The target was FliJ, a helical protein of the bacterial flagellar export apparatus. The site lay on its helices, where hydrophobic side chains mingle with charged ones. The binder was a 126-residue nanobody.

Target sequence: MRFRYSMQKIVDLKGSEKSMAEWEYAASLGRLRAEEERLEQLLNERESVESRLVAASSEPIPLSELLTLQQYIDVLNERIRRQRNGVETAADQAGECRNRLKDRMVDEKVWLNAREKALVRFRTEWLAKEQNELDEIAITRAAAAASG

Starting nanobody: QVQLQESGGGLVMTGGSLRLSCAVSGRTLSTLDRAWFRQAPGKEREFVSGMSWSDGSTYSADSVKDRFTISRDKTKNTVYLQMNSLKPEDTAVYYCAAIQGFDENFLSIDIFYQYWGQGTQVTVSS

Computed backbone of the complex, before any changes:
Amino acid sequence: MRFRYSMQKIVDLKGSEKSMAEWEYAASLGRLRAEEERLEQLLNERESVESRLVAASSEPIPLSELLTLQQYIDVLNERIRRQRNGVETAADQAGECRNRLKDRMVDEKVWLNAREKALVRFRTEWLAKEQNELDEIAITRAAAAASG
Amino acid sequence: QVQLQESGGGLVMTGGSLRLSCAVSGRTLSTLDRAWFRQAPGKEREFVSGMSWSDGSTYSADSVKDRFTISRDKTKNTVYLQMNSLKPEDTAVYYCAAIQGFDENFLSIDIFYQYWGQGTQVTVSS
């Protein structure tokens, strides 16, 4: 006795689609983390330069160096603005991948549940058939004994 | 960079209580939803309890819902897991996890969580 689900190819397809969506979501999270790391590096660099400017208020440095540090902070501020947009874009893409993965998980669950119901029906029918065969054997044995 | 740090684990007798803490640090992430997962030796990681950070709604696995309570302190950016009436089967490494975008229908699924702590050991002896 062996259960063969007639829609097994569809179950397999839904499982493959879920696996692909899992991989895509994981990749999108990797990209998001990379963008977040780049932003953190820029923020740390700006903080370092700002600390040098604060220290300059208590120690003499050439005016040209002070102006150069200020110009570099302006460059860092623009890079930070662009990098924040990059993080936002990567976060939006990860959200889209997450929603696709959720959809694929729901799809697979529907088909797995349908297969489980089919399996239960198959087992119920098989058990009922086995009981009928046992009943037929008993009836045949009783009839044979009576005729004898 | 987001960092989650669990604390409060340890050894406790059956029937005892522990309170786990998870502090979240980083420049971008005060709004992430939080959850606790656990993994016993030789078992798959399983959901324990989760929380929507914005409105404070909580969700717990059936096995712990009458014994464990998740809560938060928004000013410290910290989530807590109060574990009461501990049993030997609660022995596990407990992980704090965080996700952008709350969805109560998928809170229990570990692959959705973006950030994970290193874990804290909880051991319940008889």
């Amino acid at each position: 006795m062996r259960f063969r689900y007639s829609m097994q190819k569809i179950v397999d397809l839904k499982g493959s689609e879920k696996s692909m969506a899992e991989w895509e979501y994981a990749a999108s999270l990797g990209r998001l983390r990379a963008e977040e790391e780049r932003l953190e590096q820029l923020l740390n660099e700006r903080e370092s330069v700002e600390s040098r400017l604060v220290a300059a208020s208590s120690e003499p440095i050439p005016l040209s160096e002070l102006l150069t540090l200020q110009q570099y902070i302006d460059v860092l501020n623009e890079r930070i603005r662009r990098q924040r947009n990059g993080v936002e874009t990567a976060a939006d893409q990860a959200g889209e991948c997450r929603n696709r993965l959720k959809d694929r998980m729901v799809d697979e669950k529907v088909w797995l549940n349908a297969r489980e119901k089919a399996l239960v029906r198959f087992r119920t029918e098989w058990l009922a058939k086995e009981q009928n065969e046992l009943d037929e054997i008993a009836i045949t044995r009783a009839a044979a004994a009576a005729s004898g | 960079q987001v960092q989650l740090q669990e604390s409060g684990g340890g050894l406790v007798m059956t029937g005892g209580s522990l309170r786990l803490s998870c502090a979240v640090s980083g420049r971008t992430l005060s709004t992430l939803d939080r959850a606790w997962f656990r993994q016993a030796p030789g078992k798959e990681r399983e959901f324990v309890s989760g929380m929507s950070w914005s409105d404070g709604s909580t969700y717990s696995a059936d096995s712990v819902k009458d014994r464990f309570t998740i809560s938060r302190d928004k000013t410290k950016n910290t989530v807590y897991l109060q574990m009461n009436s501990l049993k030997p089967e609660d022995t596990a490494v407990y992980y704090c996890a965080a996700i952008q975008g709350f969805d109560e229908n998928f809170l229990s699924i570990d692959i959705f969580y973006q950030y994970w702590g290193q874990g804290t050991q909880v051991t319940v002896s008889s």

All structures here were predicted, and every verdict on binding came from scoring those models, not from experiment. Residues are numbered sequentially along each chain, without an antibody numbering scheme.

At the start, the nanobody's CDR1 loop met target Leu43, Asn44 and Glu47. Its CDR3 loop spanned target residues from Glu22 to Glu36 and from Arg98 to Met105.

## Trial 1: position 106

The CDR3 mutation p.Phe106Trp made a far better predicted binder. Phenylalanine had packed against target Lys102, whereas tryptophan also reached Met105 and Val106, its larger ring probably covering more of this nonpolar patch. Elsewhere, binder Ile99 and Gly101 engaged target Arg98, and binder Thr28 met target Leu39. This variant became the current lead.

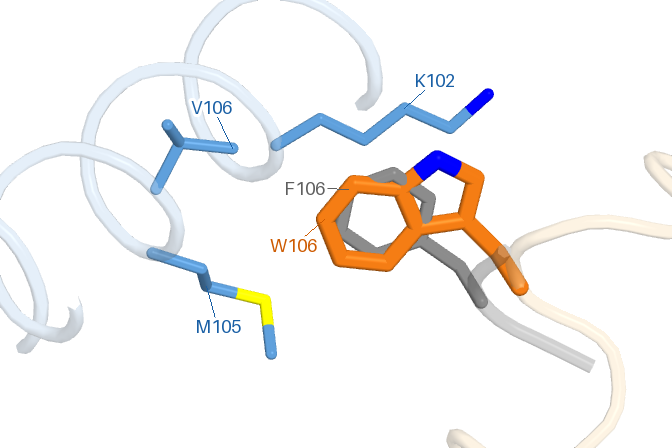
The p.Phe106Trp mutation beside target Lys102, Met105 and Val106, with the old side chain gray, the new one orange and target residues blue. Each close-up shows one of several predicted models, with close polar atoms joined by dashes; some don't hold up in repeat predictions, and the text doesn't count them.

## Trial 2: position 113

With p.Tyr113Arg in CDR3, the modelled interaction got much weaker. No reliable pose emerged, although the tyrosine had made no consistent target contact, so lost contacts do not explain the result.

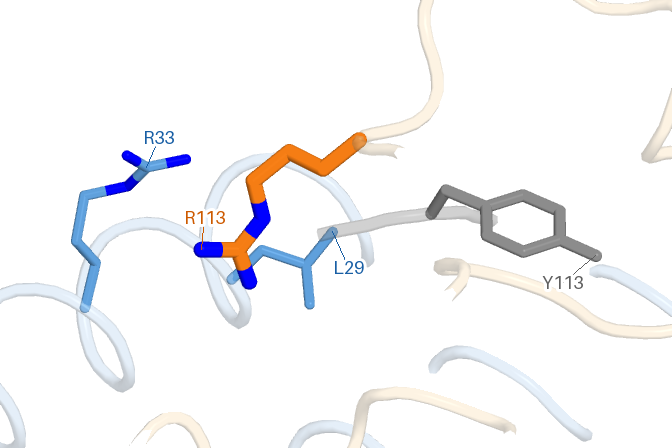
The p.Tyr113Arg mutation with target Leu29 and Arg33.

## Trial 3: position 100

Another CDR3 mutation, p.Gln100Arg, was predicted to be helpful. Glutamine had formed a backbone hydrogen bond with target Arg98; arginine instead made a salt bridge to target Glu36, which plausibly suited its long, positive side chain. In CDR1, Thr28 gained a hydrogen bond to target Glu40, while Arg27 traded a salt bridge with Glu40 for a hydrogen bond to the target's Leu43 backbone. The current lead now carried both Trp106 and Arg100.

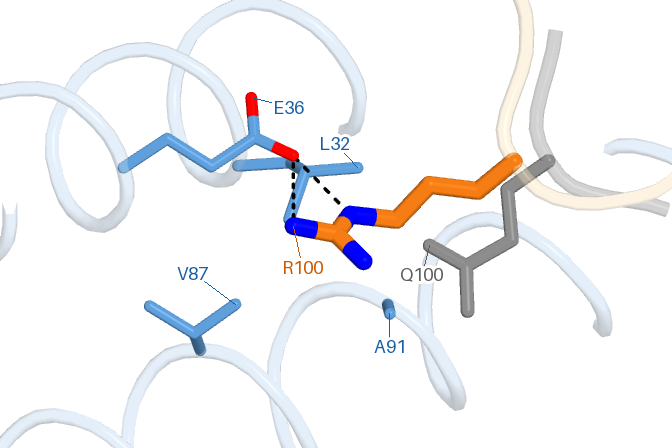
The p.Gln100Arg mutation with target Leu32, Glu36, Val87 and Ala91.

## Trial 4: position 112

The p.Phe112Tyr variant, altered in CDR3, was far inferior by the score. Phenylalanine had nestled among target Tyr25, Arg98, Leu101, Lys102 and Met105, with a backbone hydrogen bond to Tyr25. Tyrosine adds only a hydroxyl, yet the variant could not be placed with confidence. The pocket may have lacked room or a partner for that polar group.

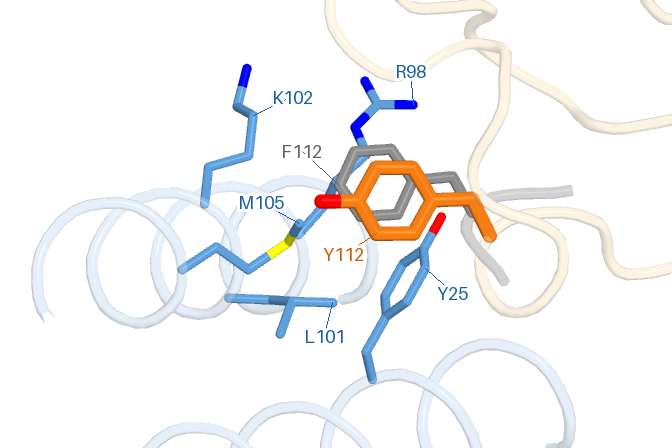
The p.Phe112Tyr mutation with target Tyr25, Arg98, Leu101, Lys102 and Met105.

## Trial 5: position 27

In CDR1, p.Arg27Lys was predicted to be harmless but brought no gain. Lysine kept the salt bridge to target Glu47, the hydrogen bond to Asn44 and the packing on Leu43, though not the bond to Leu43's backbone. Either long, positive side chain seemed adequate. The current lead kept arginine.

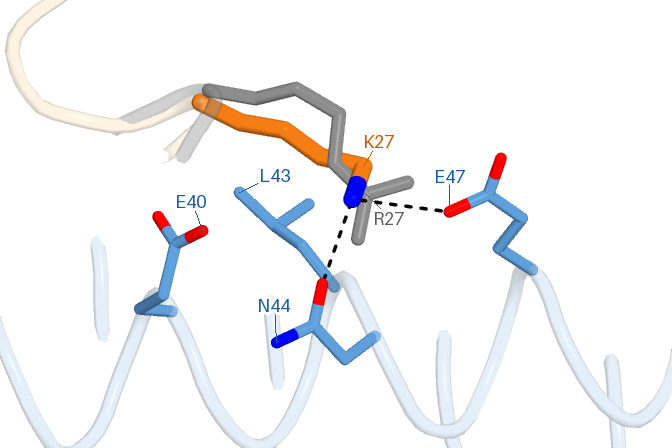
The p.Arg27Lys mutation with target Glu40, Leu43, Asn44 and Glu47.

## Trial 6: position 112

Introducing p.Phe112Val gave a much poorer predicted binder, with no dependable pose. Valine is hydrophobic but short, and probably could not bridge target Tyr25 and the stretch from Arg98 to Met105 as the ring had.

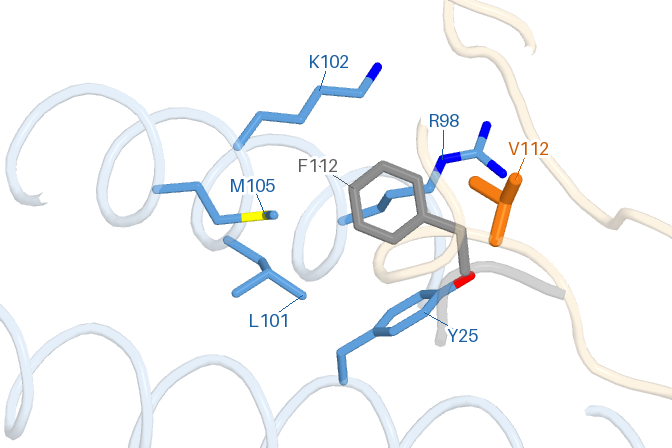
The p.Phe112Val mutation laid onto the current lead's pose, with target Tyr25, Arg98, Leu101, Lys102 and Met105.

## Trial 7: position 113

The p.Tyr113Val mutation was expected to hurt considerably. Tyrosine had only grazed target Leu29, and valine only grazed Arg33, but the whole nanobody shifted. Binder Arg100 picked up target Leu29 and Leu32, while binder Arg27 and Thr28 lost backbone hydrogen bonds to target Glu40. Perhaps the tyrosine had been holding CDR3 in shape.

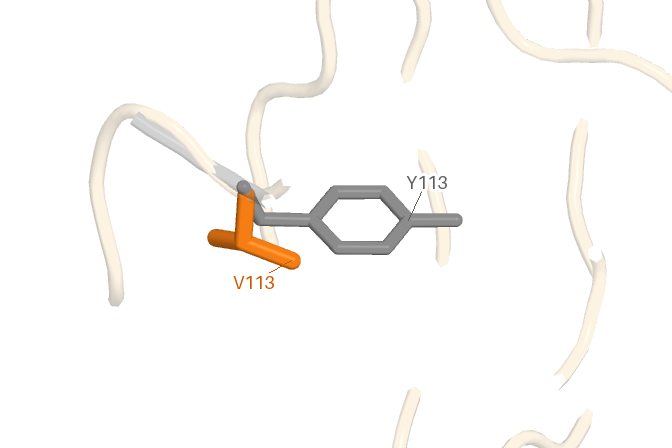
The p.Tyr113Val mutation, with the old binder laid onto the new pose and no target residue close enough to draw.

## Trial 8: position 113

Tried again, now alongside Arg100, p.Tyr113Arg was far inferior to the current lead by the score. The tyrosine's faint contact with target Leu29 gave way to an uncertain pose, as in trial 2.

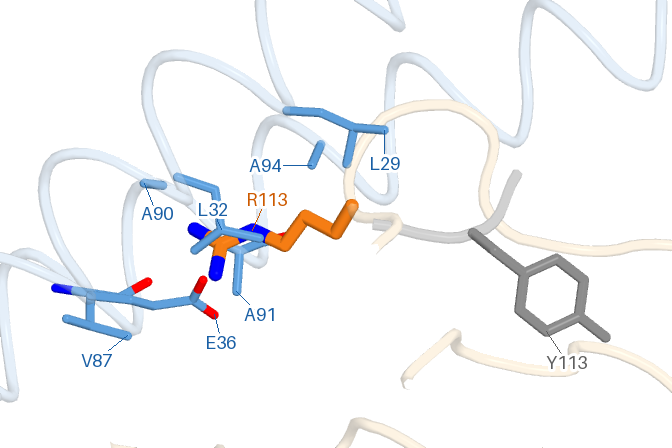
The p.Tyr113Arg mutation laid onto the current lead's pose, near target Leu29, Leu32, Glu36 and Ala91.

## Trial 9: position 28

The modelled interaction weakened sharply with p.Thr28Phe in CDR1. Threonine had packed on target Glu36 and Leu39 and hydrogen-bonded to both the backbone and side chain of Glu40. Phenylalanine packed on target Leu39, Leu43 and Arg84 but made none of those bonds, and neighbouring Arg27 lost bonds too. The new packing apparently could not replace that polar network.

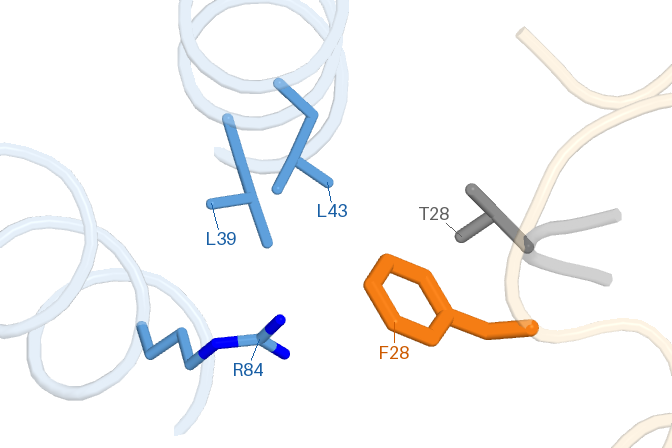
The p.Thr28Phe mutation with target Leu39, Leu43 and Arg84, the old binder laid onto the new pose.

## Trial 10: position 115

At the end of CDR3, p.Tyr115Trp was predicted to be very harmful. Tyrosine had packed on target Arg33 and Glu36 and hydrogen-bonded to Glu36. Tryptophan retained only Arg33, and the pose moved, taking binder Thr28 and Leu29 off Glu36 as well. The missing hydroxyl, the extra bulk or both may have been responsible.

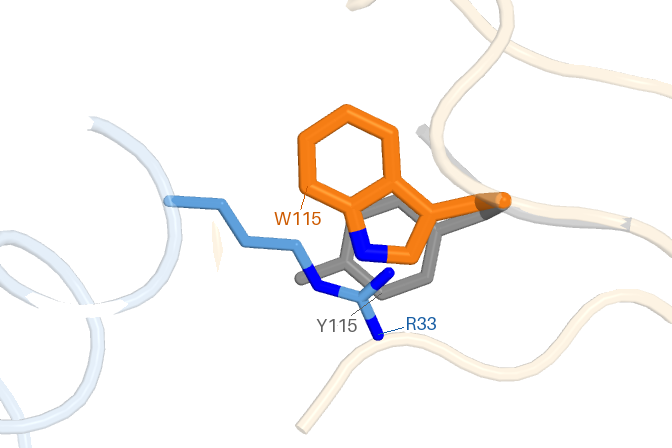
The p.Tyr115Trp mutation with target Arg33, the old binder laid onto the new pose.

## Trial 11: position 112

A far poorer predicted binder resulted from p.Phe112Asn. The prediction settled on no convincing pose once a small amide replaced the ring between target Tyr25 and Leu101. Together with tyrosine and valine, this suggested that the pocket needed both size and a nonpolar surface.

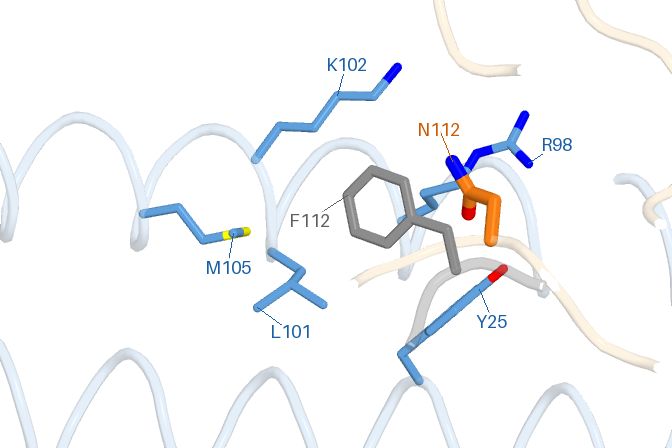
The p.Phe112Asn mutation laid onto the current lead's pose, with target Tyr25, Arg98, Leu101, Lys102 and Met105.

## Trial 12: position 28

The p.Thr28Asn mutation was expected to hurt badly. Although asparagine can form hydrogen bonds, it held no stable target contact, and binder Arg27 lost its hydrogen bonds to target Glu40, Leu43 and Asn44 while gaining a salt bridge to Glu40. Polarity alone seemed insufficient; threonine's compact shape and hydroxyl position probably mattered.

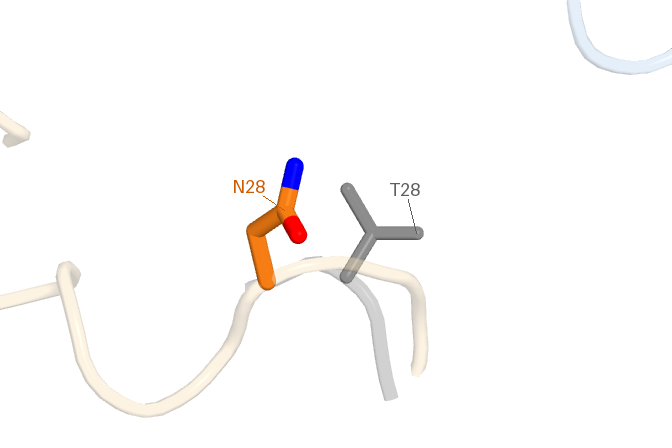
The p.Thr28Asn mutation, with the old binder laid onto the new pose and no target residue within drawing range.

## Trial 13: position 109

The CDR3 mutation p.Ile109Val left the modelled interaction essentially unchanged. Both side chains packed on target Met105, so isoleucine's extra carbon appeared dispensable. The current lead stayed as it was.

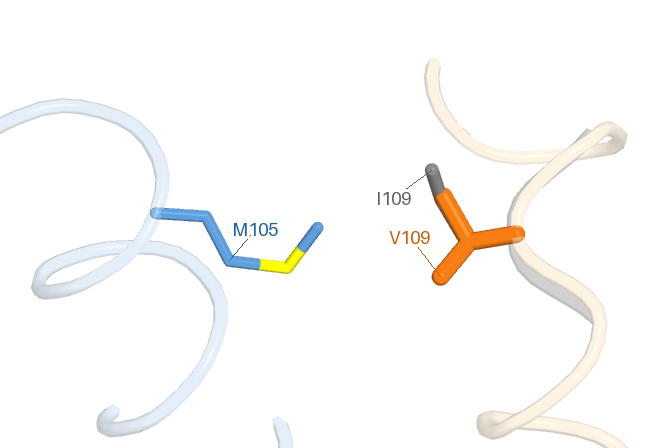
The p.Ile109Val mutation with target Met105.

## Trial 14: position 111

By the score, p.Ile111Arg in CDR3 was greatly inferior. Isoleucine had packed against target Glu22, but arginine yielded no trustworthy pose despite its complementary charge. The position may have called for compact nonpolar packing instead.

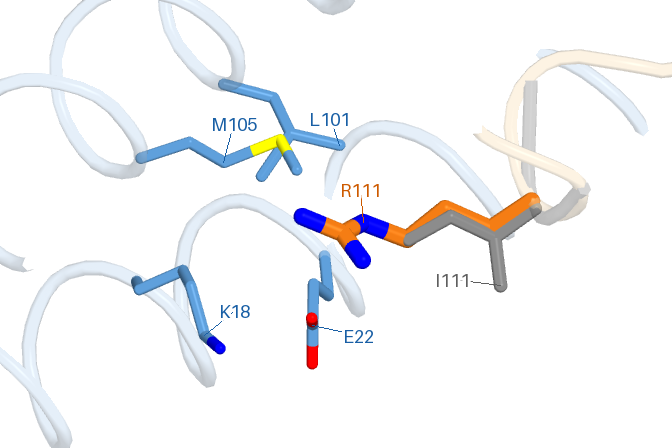
The p.Ile111Arg mutation laid onto the current lead's pose, with target Lys18, Glu22, Leu101 and Met105.

## Trial 15: position 113

With p.Tyr113Lys, the modelled interaction became far weaker and the pose uncertain. Losing a marginal contact with target Leu29 hardly explains this. Since neutral valine had also fared badly, removal of the tyrosine was a likelier common cause than added charge.

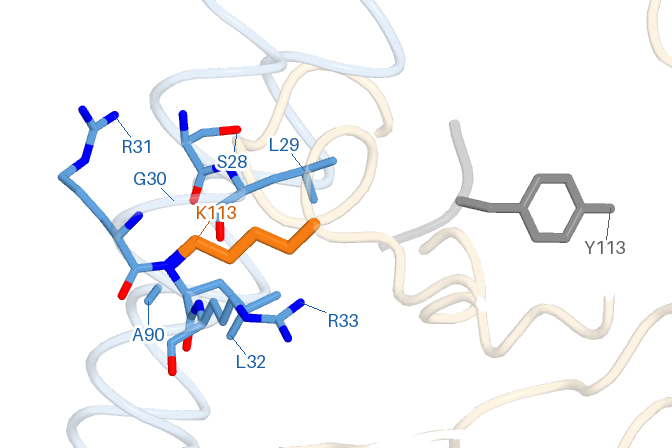
The p.Tyr113Lys mutation laid onto the current lead's pose, near target Leu29, Leu32 and Arg33.

## What the predictions favored

The best design carried p.Phe106Trp and p.Gln100Arg. It was a far better predicted binder than the starting nanobody, with a confidently modelled interface.

Final nanobody: QVQLQESGGGLVMTGGSLRLSCAVSGRTLSTLDRAWFRQAPGKEREFVSGMSWSDGSTYSADSVKDRFTISRDKTKNTVYLQMNSLKPEDTAVYYCAAIRGFDENWLSIDIFYQYWGQGTQVTVSS

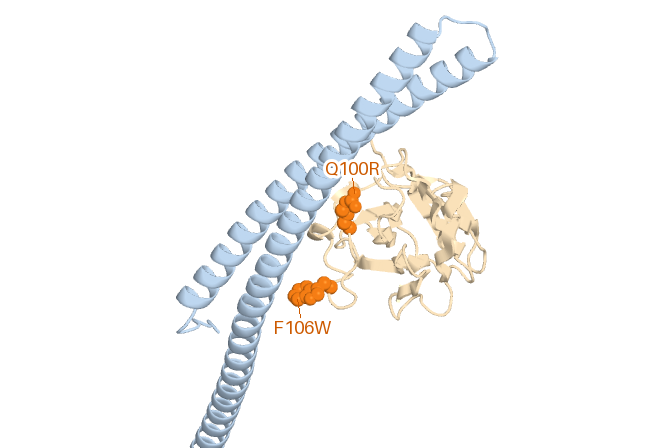
The whole final complex, with the target pale blue, the binder pale orange and side chains that differ from the start shown as orange spheres.

In CDR3, the predictions favored phenylalanine at 112, between target Tyr25 and Leu101, and the broad ring of tryptophan at 106, over target Lys102, Met105 and Val106. Isoleucine suited 111, while either isoleucine or valine served at 109. Tyrosine was preferred at 113 despite its scant contact.

The target's acidic residues called for well-placed polar partners: binder Arg100 and Tyr115 for Glu36, Thr28 for Glu40, and arginine or lysine at 27 for Glu47.

The models argued against smaller or more polar side chains at binder position 112, arginine at 111, and arginine, lysine or valine at 113. They also disfavored replacing Thr28 with phenylalanine or asparagine, or Tyr115 with tryptophan, all of which cost hydrogen bonds to the target's glutamates.